Side-chain replacements in an antibody Fv against an odorant binding protein

The target was an odorant binding protein from Ditrysia.

Target sequence: MTEEELKAEFTKHVMKCLKTNPVEMAELTNLQKLIVPQRNDVKCLLACAYKSEGLMTQDGLYNLEHAYKVAELTKNGDEKRLENGKKMSDLCSEVNKQKVSDGEKGCERAGLMFKCGVENAPKFGFKL

Starting Fv, numbered sequentially along each chain: VH: QITLKESGPTLVKPTQTLTLTCTFSGFSLSTSTTEESWIRQPPGKALEWLASIVGPKFKVYNPSLKSRLTVTKDTSKNQVVLTMTNMDPVDTATYYCARIDYLDGYYWGQGTLVTVSS VL: DIQMTQSPSSLSTSVGDRVTITCRASQDISKYLAWYQQKPGKAPKLLIYDADNLDSGVASRFSGSGSGTDFTFTISSLQPEDVATYFCQQTKRARRTFGQGTKLEIK

The predicted pose of the binder on its target:
């Protein structure tokens, strides 16, 4: 699975979530530009998408087991790429230790997950 | 209600490049909440997905055909264009465009038969 | 790639009968499966998305169920206008794959 396919698949989850989590079109553009969202409605859209794709559990937590499966699917025969994917996943799983005020909704944690991905993916050799 | 119409040549010689256009009518082509796809069906055979544009910019291709395919989207013309290089008689099929609007519904064109022969 | 295997490949039955078509995915696709109807010379028509959601305007005699790898499409009481070929499609992965189709005929 290519990085472009992974991005397309996540985008589909975001678009499916718009029925239950409407946001302004400018906010969708900002997400595509990798701008970390400040608005709670955008964070809730991300939580819906992460739960739908599986990177967030239904309890609103980062799903490390799923992240490892994605790393396997995207290694494309490159074991160093797999190692880096797992290291990034381990780093971003630390968002589970941060306190959030919305419990299982996961909107605040989804914002932390998006921020972690945007800030750390290039450091592990991944293009967003 | 949206309608989709495929247009392009119905006869192509082997090695030539096929260009097909999907034109949308009924409302403006949105790029943020939609997915457009090209799918073909050889006579009497199963459907084969060729390519999609997801949202405004993510292009995905059938891996077995990726080197031959290009898909582009022109929102000002309400069009999606498929280009397929090095056509061969095995590429003879009905070519469909399809659109999913995740806030609306699923739409298919009526299809266009493309025959590849000398 | 995720292969989709439909069963049966063809089916001949009577008006009013219950029709069941199955689709098996080679990998877990959750509920990301669609069912299409295609009549000769026509484009496919979506009937069911996400395994069990009826598309708008589709008759209530059509239904779908399943998750993971095993999926079922049902026509509760076959009507003459239901003569068609039926396809499943996985929609979990960006590379979409279709089942080979089930040709449904009336005796």

All structures and binding effects described here were predicted by computation, and none was measured.

The first candidate combined heavy-chain T34F and Y102L with light-chain Y32S. Heavy-chain T34 had only grazed target M15, while Y102, in CDR-H3, lay against target M15 and K16. Light-chain Y32 rested on target H13 and hydrogen-bonded to target S52. The combination was computed to be strongly unfavorable and was dropped. It could not be placed reliably on the target, so there were no new contacts to interpret. Losing two aromatic rings may have been costly, but no single replacement could be blamed.

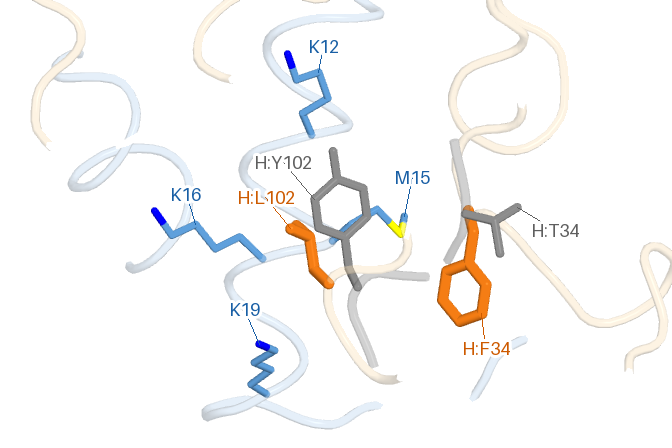
Heavy-chain Y102L and T34F near target K12, M15, K16 and K19, with old side chains in gray, new ones in orange and target residues in blue. Only one of the repeated predictions is pictured each time, with dashes for its possible hydrogen bonds; the text goes by what most predictions agree on, which may be fewer bonds.

Heavy-chain S32I, Y61N and Y102I came next. S32 had brushed target M15, M25 and L28, Y61 had just reached target E5, and Y102 had covered target M15 and K16. This was a much poorer predicted binder than the start. I32 packed against target L28 and I102 against target M15 and K19, but heavy-chain L103 left target L18, and light-chain T91 lost its backbone hydrogen bond to target K12. A short, branched isoleucine may have seated CDR-H3 differently from a flat ring, although the other replacements could have contributed.

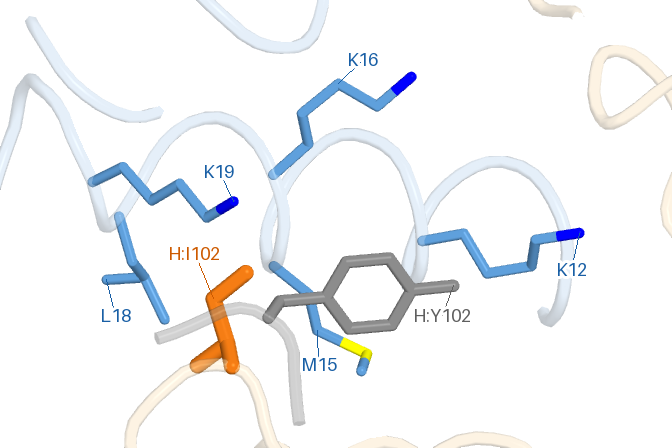
Heavy-chain Y102I with target K12, M15, K16, L18 and K19.

Heavy-chain F58A removed a CDR-H2 ring that lay across K7, A8 and T11 of a target helix. Predicted binding fell sharply, and the start remained the working design. The alanine reached only target A8, and light-chain A94 stopped packing on target E9. A new backbone hydrogen bond from heavy-chain K59 to target E4 did not compensate. The ring probably mattered because it could span neighboring helical turns, which a methyl group cannot.

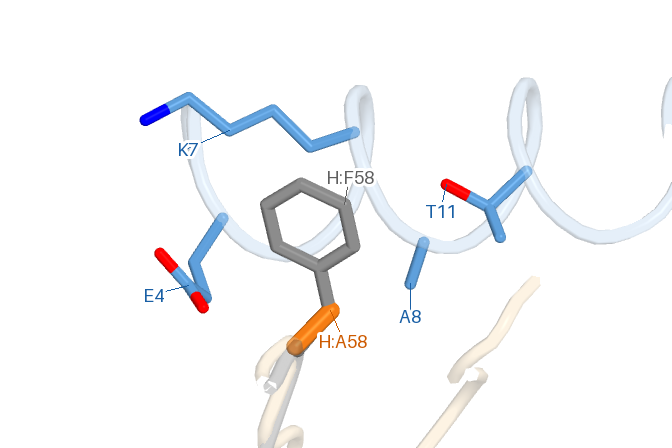
Heavy-chain F58A with target E4, K7, A8 and T11.

Light-chain Y32E put an acid in place of the CDR-L1 tyrosine that touched target H13 and S52. It was computed to be favorable, and this candidate became the working design. The glutamate formed salt bridges with target K12 and K16, and heavy-chain F58 extended its packing to target E4. Lysines four residues apart share one face of a helix, so a carboxylate between them likely suited this positive patch better than a neutral ring.

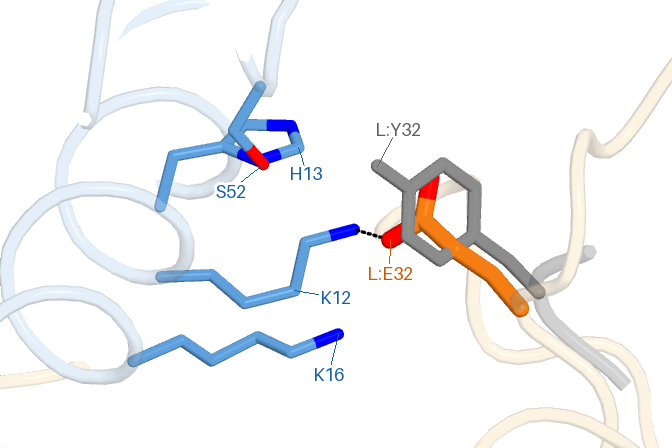
Light-chain Y32E with target K12, H13, K16 and S52.

Light-chain K92Y changed a CDR-L3 residue whose backbone hydrogen-bonded to target K12. The prediction hardly moved, and the replacement was not adopted. Tyrosine kept the same bond, as might be expected of a main-chain contact. Elsewhere, heavy-chain S32 gained a hydrogen bond to target Q32, while target E9 lost its salt bridge with light-chain R93 and its packing with light-chain A94.

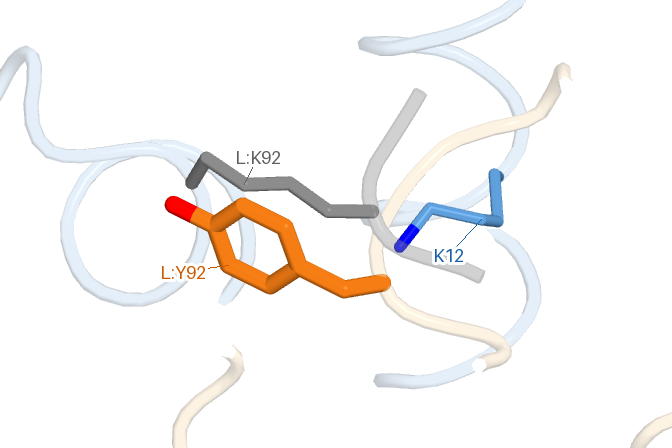
Light-chain K92Y beside target K12.

Another candidate joined heavy-chain T34K and G55S to light-chain E32R. T34 had lightly touched target M15, G55 had skimmed target T11 and M15, and E32 had paired with target K12 and K16. The result was a far poorer predicted binder, with no dependable bound arrangement, and was discarded. Arginine facing two lysines would turn attraction into repulsion, a plausible cause that could not be separated from the heavy-chain replacements.

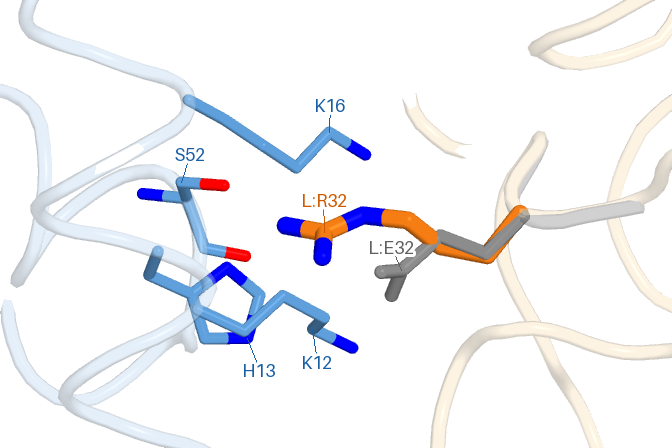
Light-chain E32R, overlaid on the working design's pose, with target K12, H13, K16 and S52.

Heavy-chain G55L and F58D were then tried with light-chain T91E. G55 had made only slight contact with target T11 and M15, F58 had covered target E4, K7, A8 and T11, and the T91 backbone had bonded to target K12. The set was computed to be highly unfavorable. L55 packed on target Q32, D58 formed a salt bridge with target K7, and E91 kept the backbone bond. Target A8 exchanged heavy-chain V54 for V60 as a partner, and heavy-chain P56 left target Q32. As with F58A, losing the ring's broad coverage may have hurt, though the leucine could also have disturbed the loop.

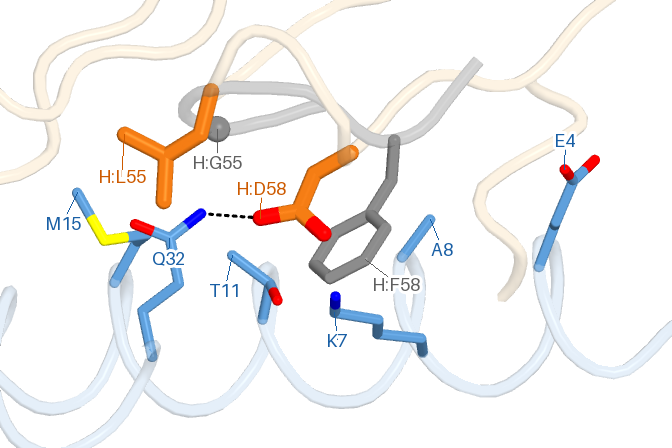
Heavy-chain F58D and G55L with target E4, K7, A8, T11, M15 and Q32.

Heavy-chain S32L was combined with light-chain K92Y and A94V. In the working design S32 had no consistent target partner, the K92 backbone bonded to target K12, and A94 met target E9 through packing and a backbone hydrogen bond. This was a better predicted binder, and all three replacements were carried forward. L32 settled against target M25, while V94 packed on target A8, E9 and K12. Both backbone bonds survived. Light-chain R93 traded its salt bridge with target E9 for packing, and contacts lapsed between heavy-chain Y102 and target K12 and between light-chain R95 and target E5. Since K92Y alone had been neutral, the added nonpolar surface of L32, V94 or both was the likelier source of the gain.

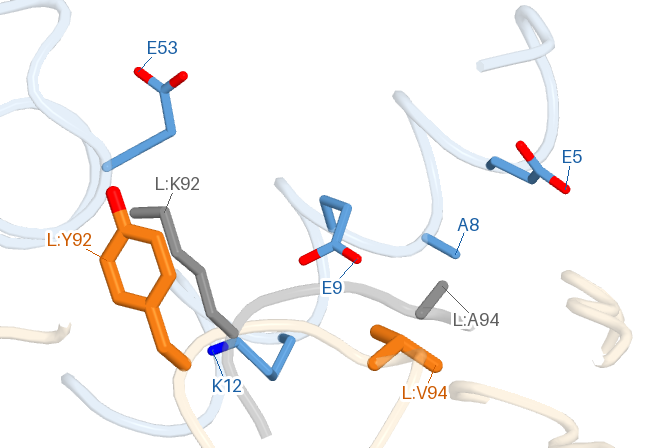
Light-chain A94V and K92Y with target E5, A8, E9, K12 and E53.

Light-chain N53K altered a CDR-L2 residue that made no lasting contact with the target. It was computed to be about neutral and was left out. The lysine found no partner either, probably because it sat too far from the interface, although heavy-chain V54 picked up a contact with target M15.

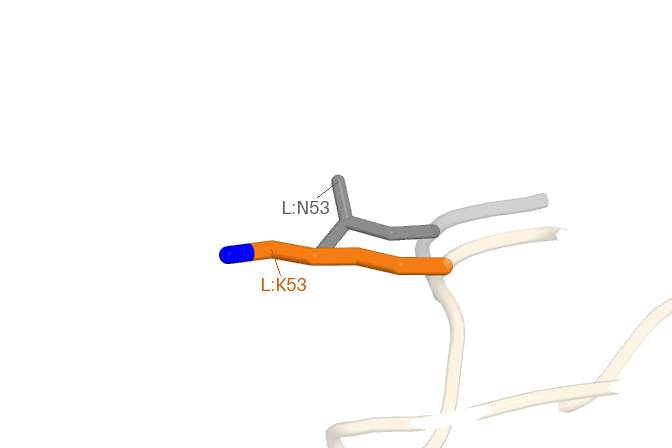
Light-chain N53K, with no target residue near enough to be drawn.

Light-chain V94R replaced the valine nestled against target A8, E9 and K12. Predicted binding was much weaker, so valine stayed. The arginine kept the backbone bond to target E9, packed on target E5 and E9, and formed a salt bridge with E5, while heavy-chain F58 gained contact with target T11. However, position 94 no longer packed on target A8 or K12. A compact nonpolar group apparently fitted better than a long charged one, even when that charge found a partner.

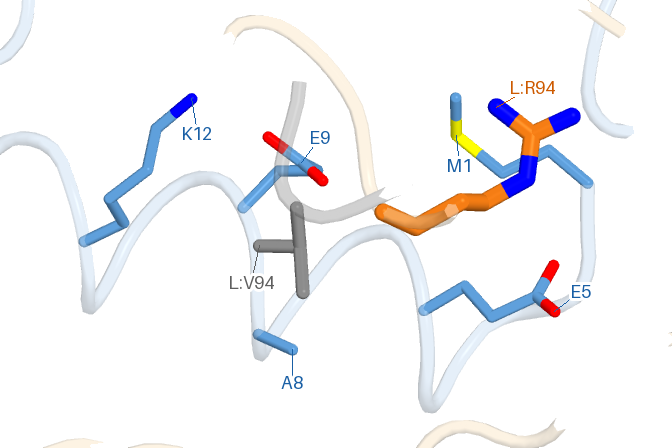
Light-chain V94R with target M1, E5, A8, E9 and K12.

Heavy-chain T34V and F58K were tested together with light-chain R93Y. T34 had grazed target M15, F58 had rested on target E4, K7 and A8, and R93 had packed on target E9. The candidate was a poorer predicted binder and was set aside. V34 remained marginal, K58 touched only target K7 and A8, and Y93 packed on target M1 and E9. New polar links joined heavy-chain K66 to target E5, heavy-chain D104 to target K19, and light-chain E32 to target S52. Meanwhile, heavy-chain K59 and V60 lost their holds on target E4 and E5. CDR-H2 may have loosened without its ring, though that effect was not isolated.

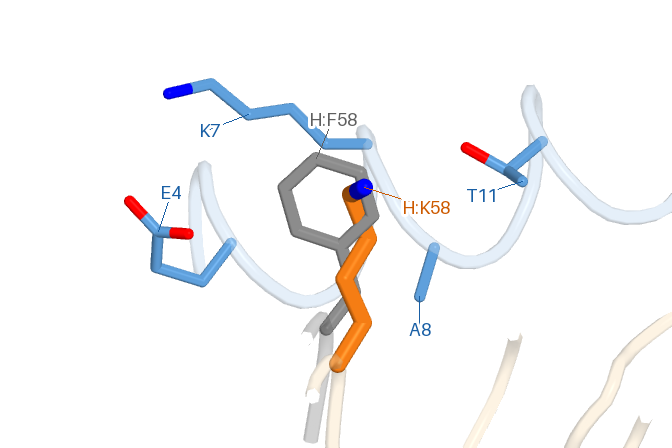
Heavy-chain F58K with target E4, K7, A8 and T11.

Heavy-chain L103E introduced a charge where a CDR-H3 leucine had leaned on target L18. It was computed to be unfavorable, and leucine was retained. The glutamate only skirted target L18 and K19, forming no salt bridge. Heavy-chain T33 lost its packing on target M25, although heavy-chain Y102 gained some on target K12. The likely cost was giving up a hydrophobic contact for a group that prefers water.

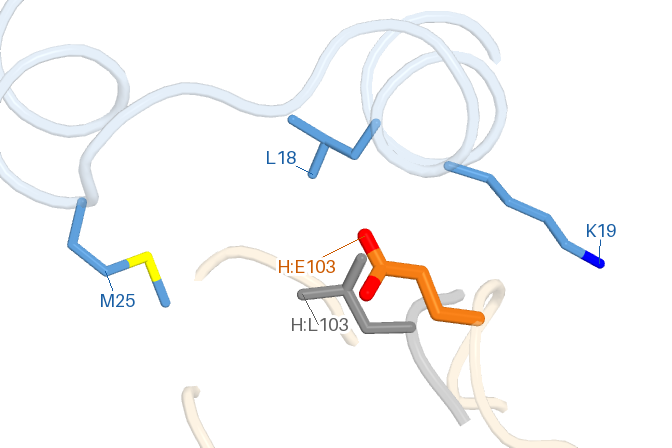
Heavy-chain L103E with target L18, K19 and M25.

Light-chain D50Q removed the charge of a CDR-L2 aspartate that paired with target K16. Predicted binding was essentially unchanged, and the working design kept D50. The glutamine had no regular target contact, and light-chain E32 also lost its salt bridge to target K12. The contacts did not readily explain this tolerance, though the remaining link from E32 to target K16 may have sufficed.

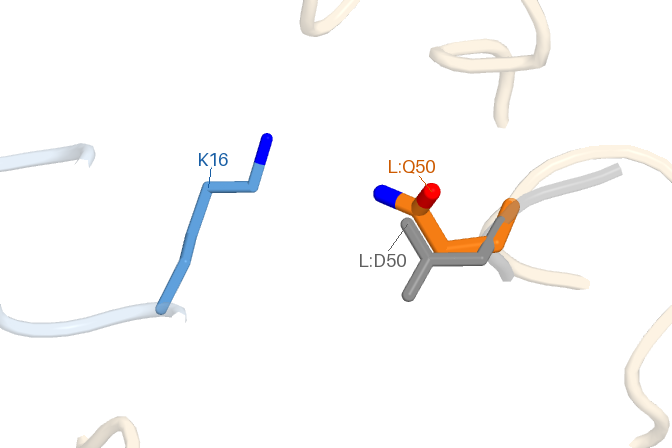
Light-chain D50Q beside target K16.

Light-chain Y92N exchanged the tyrosine whose backbone bonded to target K12 for a smaller polar residue. The computed effect was negligible, so tyrosine remained. Asparagine made the same bond. Lysine, tyrosine and asparagine had now behaved alike here, suggesting that the position contributed mainly through its backbone.

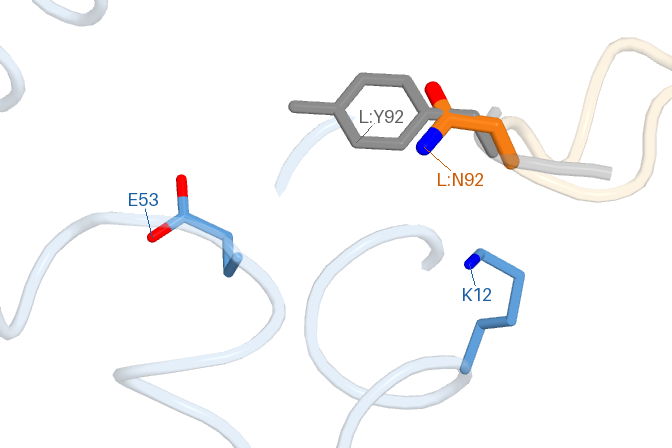
Light-chain Y92N with target K12 and E53.

Heavy-chain P56G took away a CDR-H2 proline that rested against target Q32. The candidate was a better predicted binder and became the working design. The glycine itself made no persistent contact, but its neighbors did: the backbone of heavy-chain G55 hydrogen-bonded to target Q32, and heavy-chain K57 bonded to that residue's backbone. Proline restricts the main chain and glycine frees it, so the loop probably relaxed into a shape that allowed these bonds.

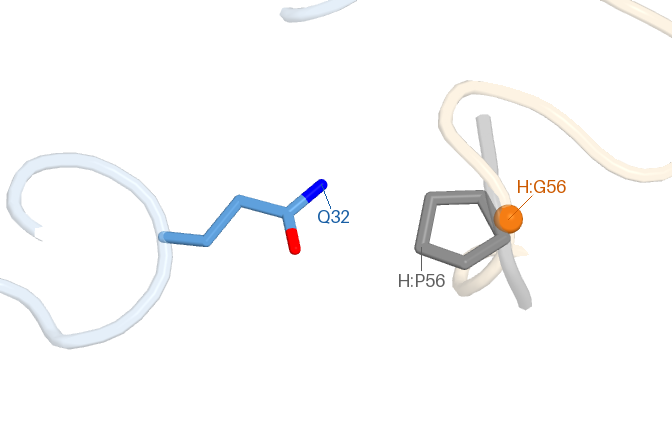
Heavy-chain P56G beside target Q32.

Heavy-chain G55L added a side chain to the glycine whose backbone now bonded to target Q32. It was computed to be strongly unfavorable and was rejected. Leucine packed on target T11, M15 and Q32, but the hydrogen bonds from heavy-chain positions 55 and 57 to Q32 disappeared, as did a salt bridge between light-chain R95 and target E5. The turn seemed to need glycine's small size or backbone freedom, consistent with the earlier combinations containing G55S or G55L.

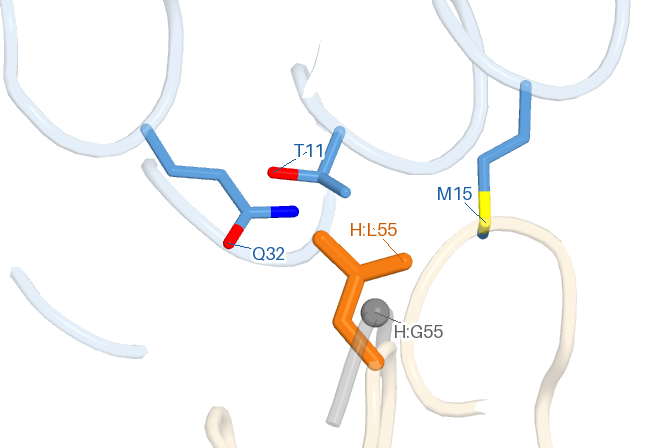
Heavy-chain G55L with target T11, M15 and Q32.

The best design overall carried heavy-chain S32L and P56G with light-chain Y32E, K92Y and A94V. It was a far better predicted binder than the start, and its interface was modelled with confidence.

Its sequence: VH: QITLKESGPTLVKPTQTLTLTCTFSGFSLSTLTTEESWIRQPPGKALEWLASIVGGKFKVYNPSLKSRLTVTKDTSKNQVVLTMTNMDPVDTATYYCARIDYLDGYYWGQGTLVTVSS VL: DIQMTQSPSSLSTSVGDRVTITCRASQDISKELAWYQQKPGKAPKLLIYDADNLDSGVASRFSGSGSGTDFTFTISSLQPEDVATYFCQQTYRVRRTFGQGTKLEIK

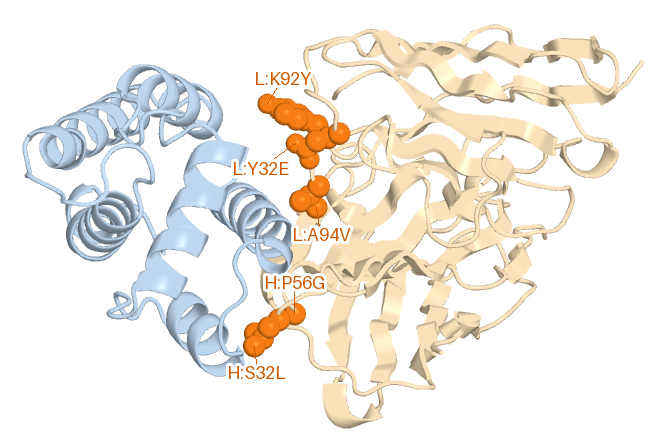
The whole final complex, with the target in pale blue, the binder in pale orange and the side chains that differ from the start as orange spheres.

Taken together, the predictions favored a binder that covered the target's first helix with well-fitted side chains. They preferred an aromatic ring at heavy-chain 58 over target E4, K7, A8 and T11, a compact nonpolar residue at light-chain 94 against target A8, E9 and K12, and leucine at heavy-chain 103 on target L18. Heavy-chain Y102 on target M15 and K16, and heavy-chain L32 on target M25 and L28, also appeared useful, though both were tested only in combinations. The clearest charge preference was for an acid at light-chain 32, facing target K12 and K16. Glycines at heavy-chain 55 and 56 were favored where the loop hydrogen-bonded to target Q32, while light-chain 50, 53 and 92 tolerated the replacements tried.

The predictions argued against shrinking heavy-chain F58, adding bulk at heavy-chain 55, placing charge at heavy-chain 103 or light-chain 94 and, less directly, putting a basic residue at light-chain 32. New salt bridges did not rescue predicted binding in candidates that gave up the packing of heavy-chain F58 or light-chain V94.